# Side-chain changes in a minibinder against GL26777

Target, GL26777: MWSNTGAARVQREINTAMHLRSTGGETTERGFKLWLVDQSWSNLCVEIHGPPDSPYEGGVFVVKILVPDTYPVVPPQVEFRTRIWHPNISPESGAISLDILWKGWSPDMSIRTILMTVRNIIANPDMGTPFDDDVARQYIHKHELFVRTAKHWTNRYANGPNIIPEFDEKIQALKDLGMYECLARSILSKKDWDVGKVSHNFLTIKSQHEN

Starting binder, 94 residues: MTEEERRREIMREPFYRHPRKVKKLFEYLVEVLVPLTKEEQLELIKEEKEKALKETREYLIKKGVEEEDIKALMRSKESMLNYLLDEIIEEIKQ

Predicted complex (target, then binder):
């Protein structure tokens, strides 16, 4: 059995099924822009545009696809490169909770199937397979806050258009206490932007180490 | 059982798809970085990344994952760790 058949399989899929322009390794069909990393058909990056009428609208999200030699017997590794606030995606690792990427994988599936499914999960979070409990609880129980948080992350990480000045002020307050901005954003997001609670916790930690 | 069926069955196991919890590493770093100097922070992050990668590889070996599949999964695990750690490292170095 050929050890590099996965890359050849992907090349055929992209060239025949997705109407990829051969020059530049880029396609715009169905809102995807795809390219090879290091001229390798086993290492793909894909731009997915945020769905209209979602908090991700106007954002551009990069997804990585790593194709093993044994593809399509084994699924590819698919993860976000762009940070995103979404119930099915890890805010710390970019990992995606999506059954077709592991227990639901079938060798007759394709890169196109994966991309369509990932784009759909961005638009339609699946509360049957949440990844992160803090994001999922905010989505369910504080949905308006979830929308603003997702817009804020889309602006910060995906060039989205929605600025949330309240959140910028809260982040700055924690930075003034000595917290790194990326940590402040993540912790505030998970704690529903309760700057009082987050700052109290941080100052407690600092005081414990001053003795 | 064919080699393809065996590989598909192994790769469907949920534990190897879930990397050693990057979220728990994040929570740990939030607390332990506070009292450290910037140089100590960078050294701790390096040590924790190496530890997470080693533990993940040992877990995959124990689960019977084939070496070529381990290579691919470890590349993904490192990418997920860098997703967390690169932004923190960049801010420390500012």
């Amino acid at each position: 059995m050929w050890s590099n058949t996965g890359a050849a399989r992907v090349q055929r899929e992209i060239n025949t099924a997705m109407h990829l322009r051969s020059t530049g390794g880029e396609t715009t069909e169905r809102g995807f822009k795809l390219w090879l990393v290091d001229q390798s058909w086993s290492n793909l990056c894909v731009e997915i545009h945020g769905p209209p009428d979602s908090p991700y609208e106007g954002g551009v999200f990069v997804v990585k696809i790593l194709v093993p030699d044994t593809y399509p017997v084994v699924p590819p590794q698919v993860e976000f490169r762009t940070r995103i606030w979404h119930p099915n995606i890890s805010p710390e690792s970019g990992a995606i909770s999506l059954d077709i990427l592991w227990k639901g994988w079938s060798p007759d599936m394709s890169i196109r199937t994966i991309l369509m499914t990932v784009r759909n999960i961005i638009a339609n979070p699946d509360m049957g397979t949440p990844f992160d409990d803090d994001v999922a609880r905010q989505y369910i129980h504080k949905h308006e806050l979830f929308v603003r948080t997702a817009k804020h992350w889309t602006n910060r990480y995906a060039n989205g258009p929605n600025i949330i000045p309240e959140f910028d002020e809260k982040i700055q307050a924690l930075k003034d206490l000595g917290m790194y901005e990326c940590l402040a954003r993540s912790i505030l997001s998970k704690k529903d932007w309760d700057v009082g609670k987050v700052s109290h916790n941080f100052l407690t930690i600092k005081s414990q180490h001053e003795n | 059982m064919t080699e393809e069926e065996r590989r598909r069955e192994i790769m469907r196991e949920p534990f190897y798809r879930h990397p050693r919890k990057v979220k728990k590493l994040f929570e740990y770093l939030v607390e332990v970085l506070v009292p450290l100097t910037k140089e100590e922070q960078l050294e701790l992050i390096k040590e924790e990344k190496e530890k997470a990668l080693k533990e993940t590889r040992e877990y995959l070996i124990k689960k019977g994952v084939e070496e070529e599949d381990i290579k691919a999964l470890m590349r993904s695990k490192e990418s997920m760790l860098n997703y967390l750690l690169d932004e923190i490292i960049e801010e420390i170095k500012q």

The site spanned a broad stretch of the target. Binder helix 1 ran from the target's V74 and W102, past E92, to the helical residues L183 and I205. Helix 3 crossed the strand bearing target Q77 and E79 and continued toward R83 and Y180.

All structures and outcomes here came from a predictive model rather than measurement, and real binding may differ. Changes always refer to the binder, and each round was compared with the parent, the best design up to that point.

## Round 1: P19A/L84Q

P19A/L84Q was predicted to improve binding and became the parent. In helix 1, P19 had no stable partner, whereas alanine touched target F131. In helix 3, Q84 stayed against target E92, lost the leucine's backbone hydrogen bond to it, and gained contact with target R83 and a hydrogen bond to S186. Alanine may suit the helix better, and glutamine the polar surroundings, but their contributions were not separated.

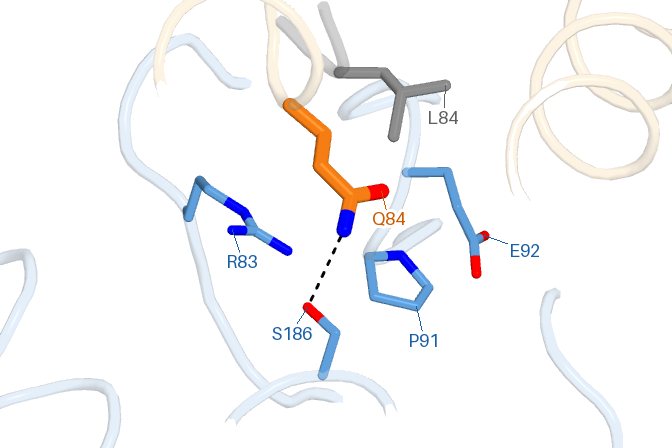
L84Q with target R83, P91, E92 and S186, showing the old side chain in gray, the new in orange and target residues in blue. In every panel, a dashed line is a polar contact in that particular model; a bond that most other predictions lack is treated as absent in the text.

## Round 2: Q84H/I92M

With Q84H/I92M, predicted binding was weaker, and the parent was kept. H84 preserved the hydrogen bond to target S186, added one to R83 and reached C182. M92, at the end of helix 3, rested on target Y180 as isoleucine had. These contacts did not explain the decline.

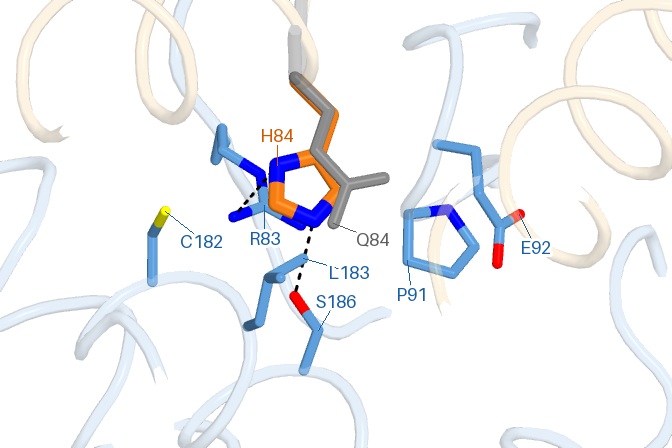
Q84H with target R83, E92, C182, L183 and S186.

## Round 3: R8I/R20K

R8I/R20K was predicted to be neutral and was not adopted. Early in helix 1, isoleucine kept the arginine's contacts with target P75 and W105 and added W102, a chemically reasonable match to these nonpolar rings. Binder position 20 had no lasting contact with either side chain.

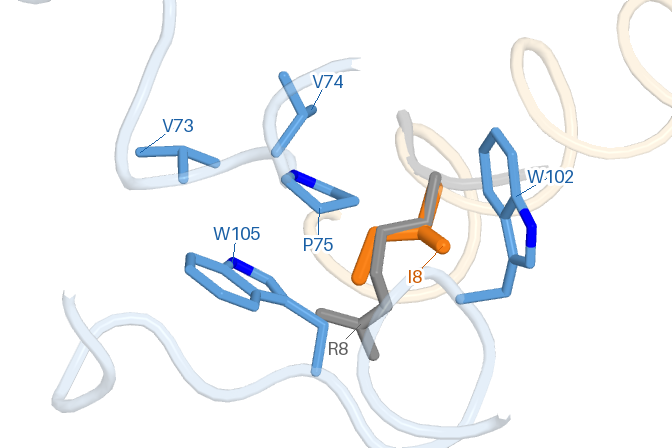
R8I with target V74, P75, W102 and W105.

## Round 4: E31L/E68L

E31L/E68L scored below the parent and was discarded. L31 in helix 1 met target I205 just as glutamate had, while L68 in helix 3 only grazed target D69. Trading charges for largely unburied leucines may have been unfavorable, though the contacts offered no clear cause.

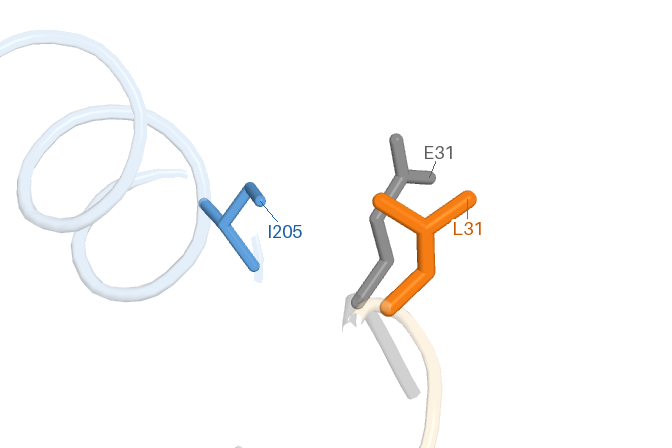
E31L with target I205.

## Round 5: R8I/F15Y

Predicted binding was stronger with R8I/F15Y, which became the parent. I8 again reached target W102. In helix 1, Y15 retained the phenylalanine's contacts with target A95 and W102, added E79, and hydrogen-bonded to the backbone of V78 and I96. Since R8I had brought no gain alongside R20K, the likelier cause was the new hydroxyl, which could satisfy backbone polar groups while the ring stayed in place.

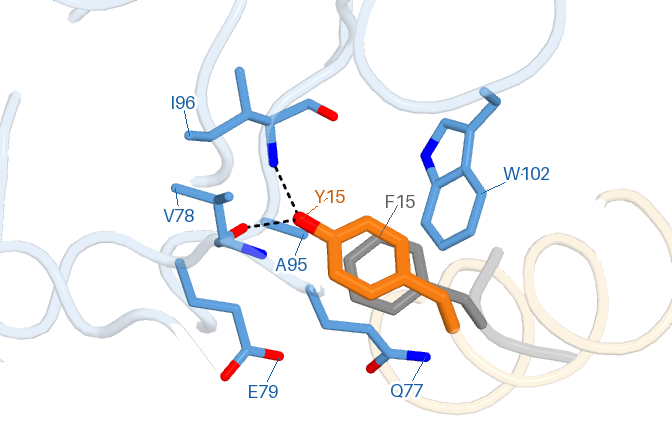
F15Y with target V78, E79, A95, I96 and W102.

## Round 6: F26Y/L29G

F26Y/L29G was predicted to impair binding severely and was dropped. In the parent's helix 1, F26 lay against target E92 and L29 brushed L183. The variant could not be placed reliably, so its contacts were unknown. Glycine may have destabilized the helix, or the added hydroxyl may have fitted poorly.

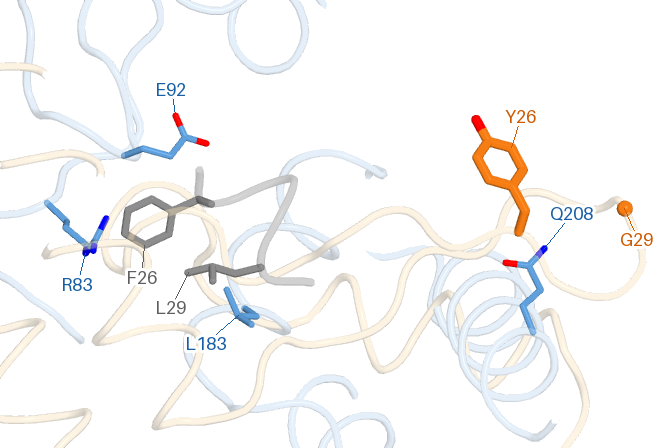
F26Y/L29G, overlaid on the parent's pose, with target R83, E92, L183 and Q208.

## Round 7: K23R/L73F

K23R/L73F scored level with the parent, which was retained. In helix 1, R23 kept the salt bridge to target D132 and added D134, but remained near the like charge of K190. In helix 3, F73 held target Q77 and lost L66. Either basic residue seemed compatible with the acidic loop.

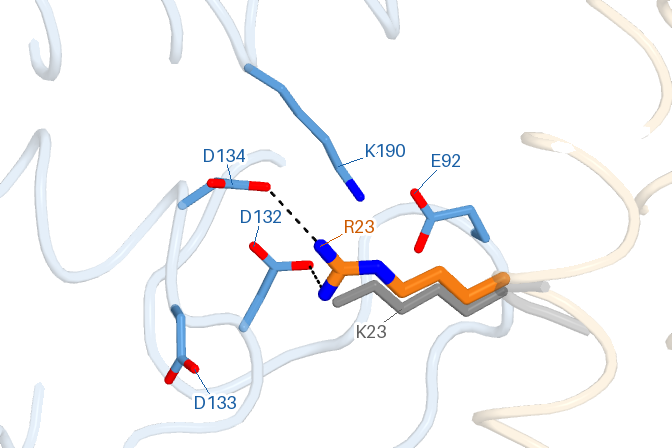
K23R with target E92, D132, D134 and K190.

## Round 8: V30M/Y83E

The model found V30M/Y83E about as likely to bind as the parent, and it was set aside. The longer M30 in helix 1 extended from target L183 to I187. In helix 3, E83 kept the tyrosine's contact with target R81 and added a salt bridge to it. Elsewhere, binder contacts with target I205 and H209 were lost, possibly offsetting these additions.

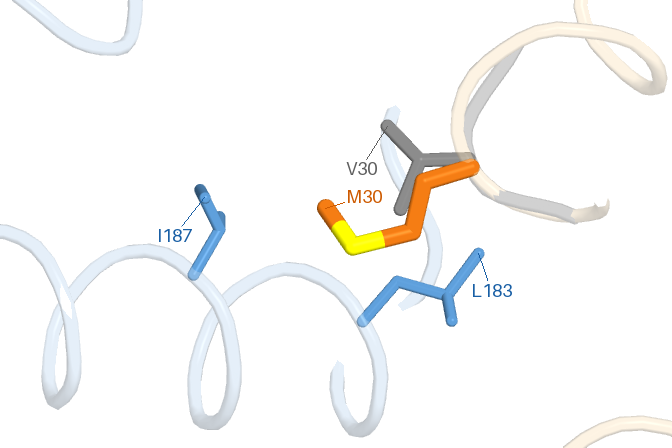
V30M with target L183 and I187.

## Round 9: Y15H/V34A

Y15H/V34A was predicted to be deleterious and was not kept. H15 lost the backbone hydrogen bonds to target V78 and I96 and the contact with W102, while neighboring binder Y16 lost its hydrogen bonds to target I96 and W102. At the end of helix 1, A34 held target F202 and K206 but not I205 or H209. Histidine was probably too short to replace tyrosine, although the smaller alanine may also have contributed.

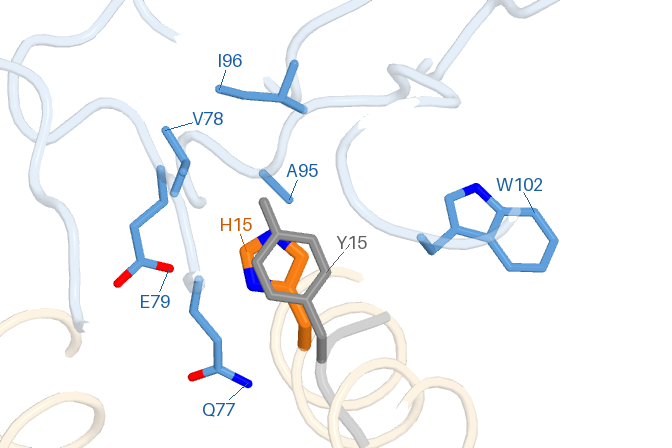
Y15H with target V78, E79, A95, I96 and W102.

## Round 10: Q84S/E87A

Q84S/E87A left predicted binding essentially unchanged, and the parent stood. Q84, which in this parent bonded to target R83 and the S93 backbone, gave way to a serine bonded to the E92 backbone. Further along helix 3, A87 kept only target C182, giving up salt bridges to R83, R156 and R185 and a hydrogen bond to Y157. That network may have contributed little net benefit, since pairing charges also costs them their hydration.

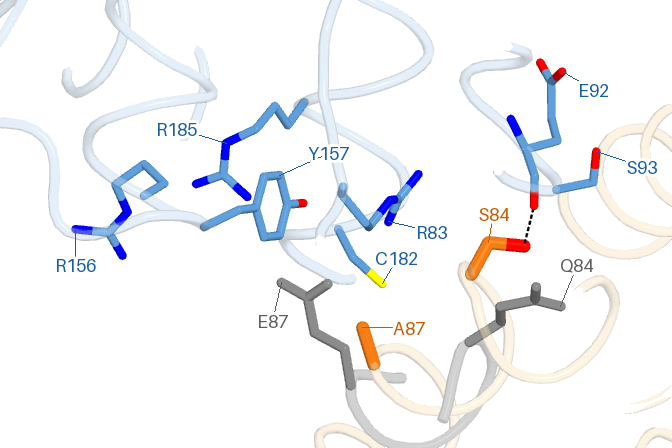
Q84S/E87A with target R83, E92, S93, R156, Y157, C182 and R185.

## Round 11: E4R/R7Q

The predicted effect of E4R/R7Q was neutral, so it was not carried forward. At the start of helix 1, R4 rested on target V73 and P107, where glutamate had only skimmed V73. Q7, like arginine, made glancing contact with target T70, V73 and V74. This edge of the interface appeared tolerant of different charges.

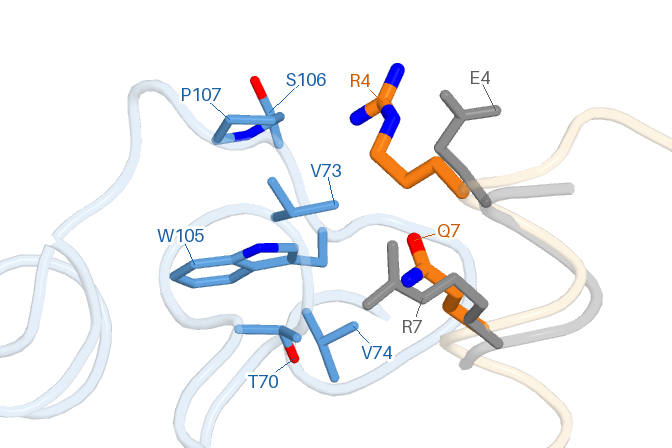
E4R/R7Q with target T70, V73, V74 and P107.

## Round 12: M11N/Y83E

M11N/Y83E scored far below the parent and was rejected. M11 in helix 1 had lightly touched target V74, Q77 and W102, whereas asparagine contacted only V74. E83 again paired with target R81. Because Y83E had been tolerated alongside V30M, M11N was the likelier cause. A short polar side chain may suit this largely nonpolar patch poorly and weaken the helix, though the modest contact changes did not account for so large a drop.

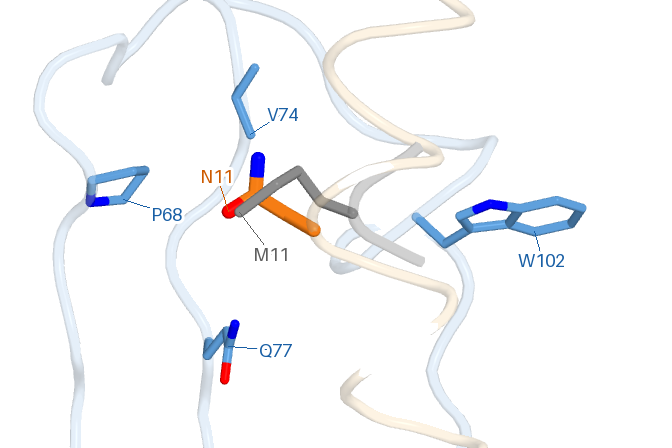
M11N with target V74, Q77 and W102.

## Round 13: E87Q/E91L

By the model, E87Q/E91L was much less likely to bind, and the parent was kept. No dependable arrangement of the complex emerged. In the parent's helix 3, E87 had paired with target arginines, and E91 had lain against target Y180 and E181 while hydrogen-bonding to the backbone of E181 and C182. Given the tolerance of E87A in round 10, suspicion fell on E91L, as leucine cannot accept those hydrogen bonds.

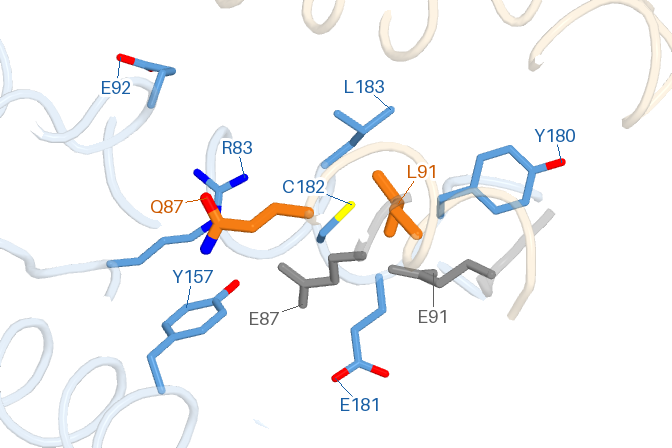
E87Q/E91L, overlaid on the parent's pose, with target R83, Y157, Y180, E181 and C182.

## Round 14: V32T/E67P

V32T/E67P made no appreciable difference to predicted binding and was not adopted. Neither position 32 in helix 1 nor position 67 in helix 3 engaged the target consistently, before or after. Proline can disrupt a helix, but its place near the start of helix 3 may have made it tolerable.

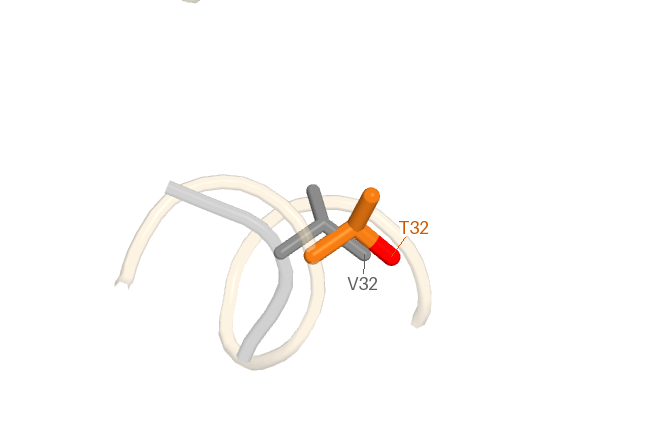
V32T, with no target residue near enough to be drawn.

## Round 15: E31D/P35K

E31D/P35K scored on a par with the parent, which remained in place. The shorter D31 kept only a faint contact with target I205. In the loop after helix 1, K35 lay against target H209 as proline had. Close contact between binder position 31 and I205 thus seemed dispensable.

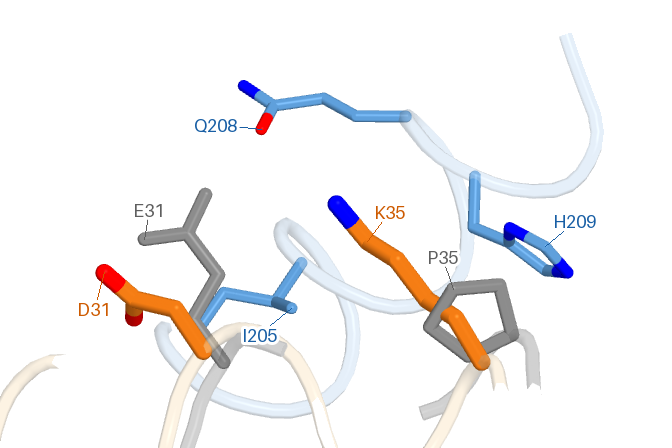
E31D/P35K with target I205, Q208 and H209.

## Round 16: V34L/E68N

V34L/E68N was predicted to be neutral and was not retained. L34 kept target F202 and K206 but lost I205 and H209, and N68 just brushed target D69. Alanine at position 34 had lost the same contacts, so their tolerated loss here pointed further toward Y15H as the cause in round 9.

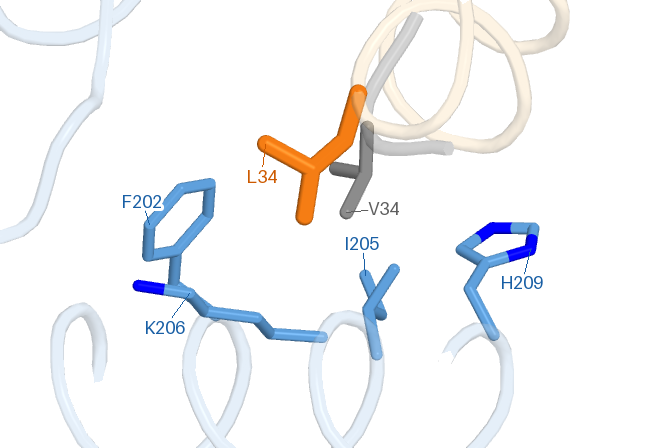
V34L with target F202, I205, K206 and H209.

## Final design

The best design was that of round 5, carrying R8I/F15Y/P19A/L84Q. It had a confidently modelled interface and stronger predicted binding than the starting binder.

Final sequence: MTEEERRIEIMREPYYRHARKVKKLFEYLVEVLVPLTKEEQLELIKEEKEKALKETREYLIKKGVEEEDIKALMRSKESMLNYQLDEIIEEIKQ

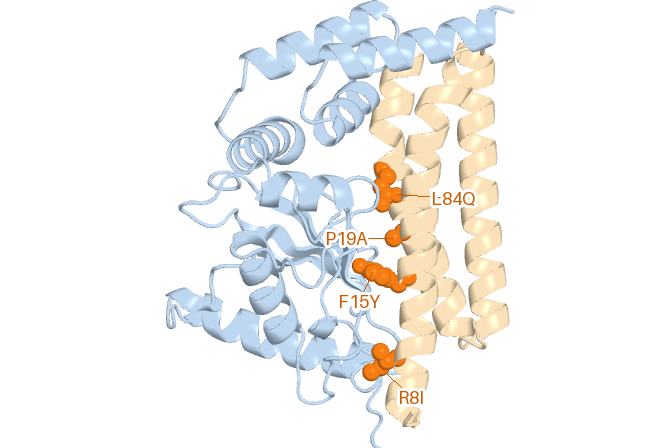
The whole final complex, with the target in pale blue, the binder in pale orange and side chains that differ from the start as orange spheres.

## What the target favors in a binder

Because changes came in pairs, preferences at single positions remained inferences. The predictions most clearly favored tyrosine at binder position 15, with its ring against target A95 and W102 and its hydroxyl reaching the V78 and I96 backbone. Around it, binder I8, Y16 and A19 covered target W105, W102 and F131, and the nonpolar M11 appeared preferable to asparagine. Further along helix 1, the predictions supported a basic residue at 23 facing target D132, retention of F26 and L29, and nonpolar residues at 30 and 34.

On helix 3, they favored a hydrogen-bond acceptor such as E91 against the target E181 and C182 backbone, with binder I88 and I92 on target Y180. Glutamine or serine was compatible with position 84, while adding salt bridges at 23 or 83, or removing them at 87, made little net difference in the pairs tested.

The predictions argued most strongly against F26Y/L29G, M11N/Y83E and E87Q/E91L, and also against Y15H/V34A, Q84H/I92M and E31L/E68L. They suggested avoiding glycine within helix 1, hydrophobic residues in place of backbone-bonding or exposed glutamates, and reliance on extra contacts alone as a sign of improvement.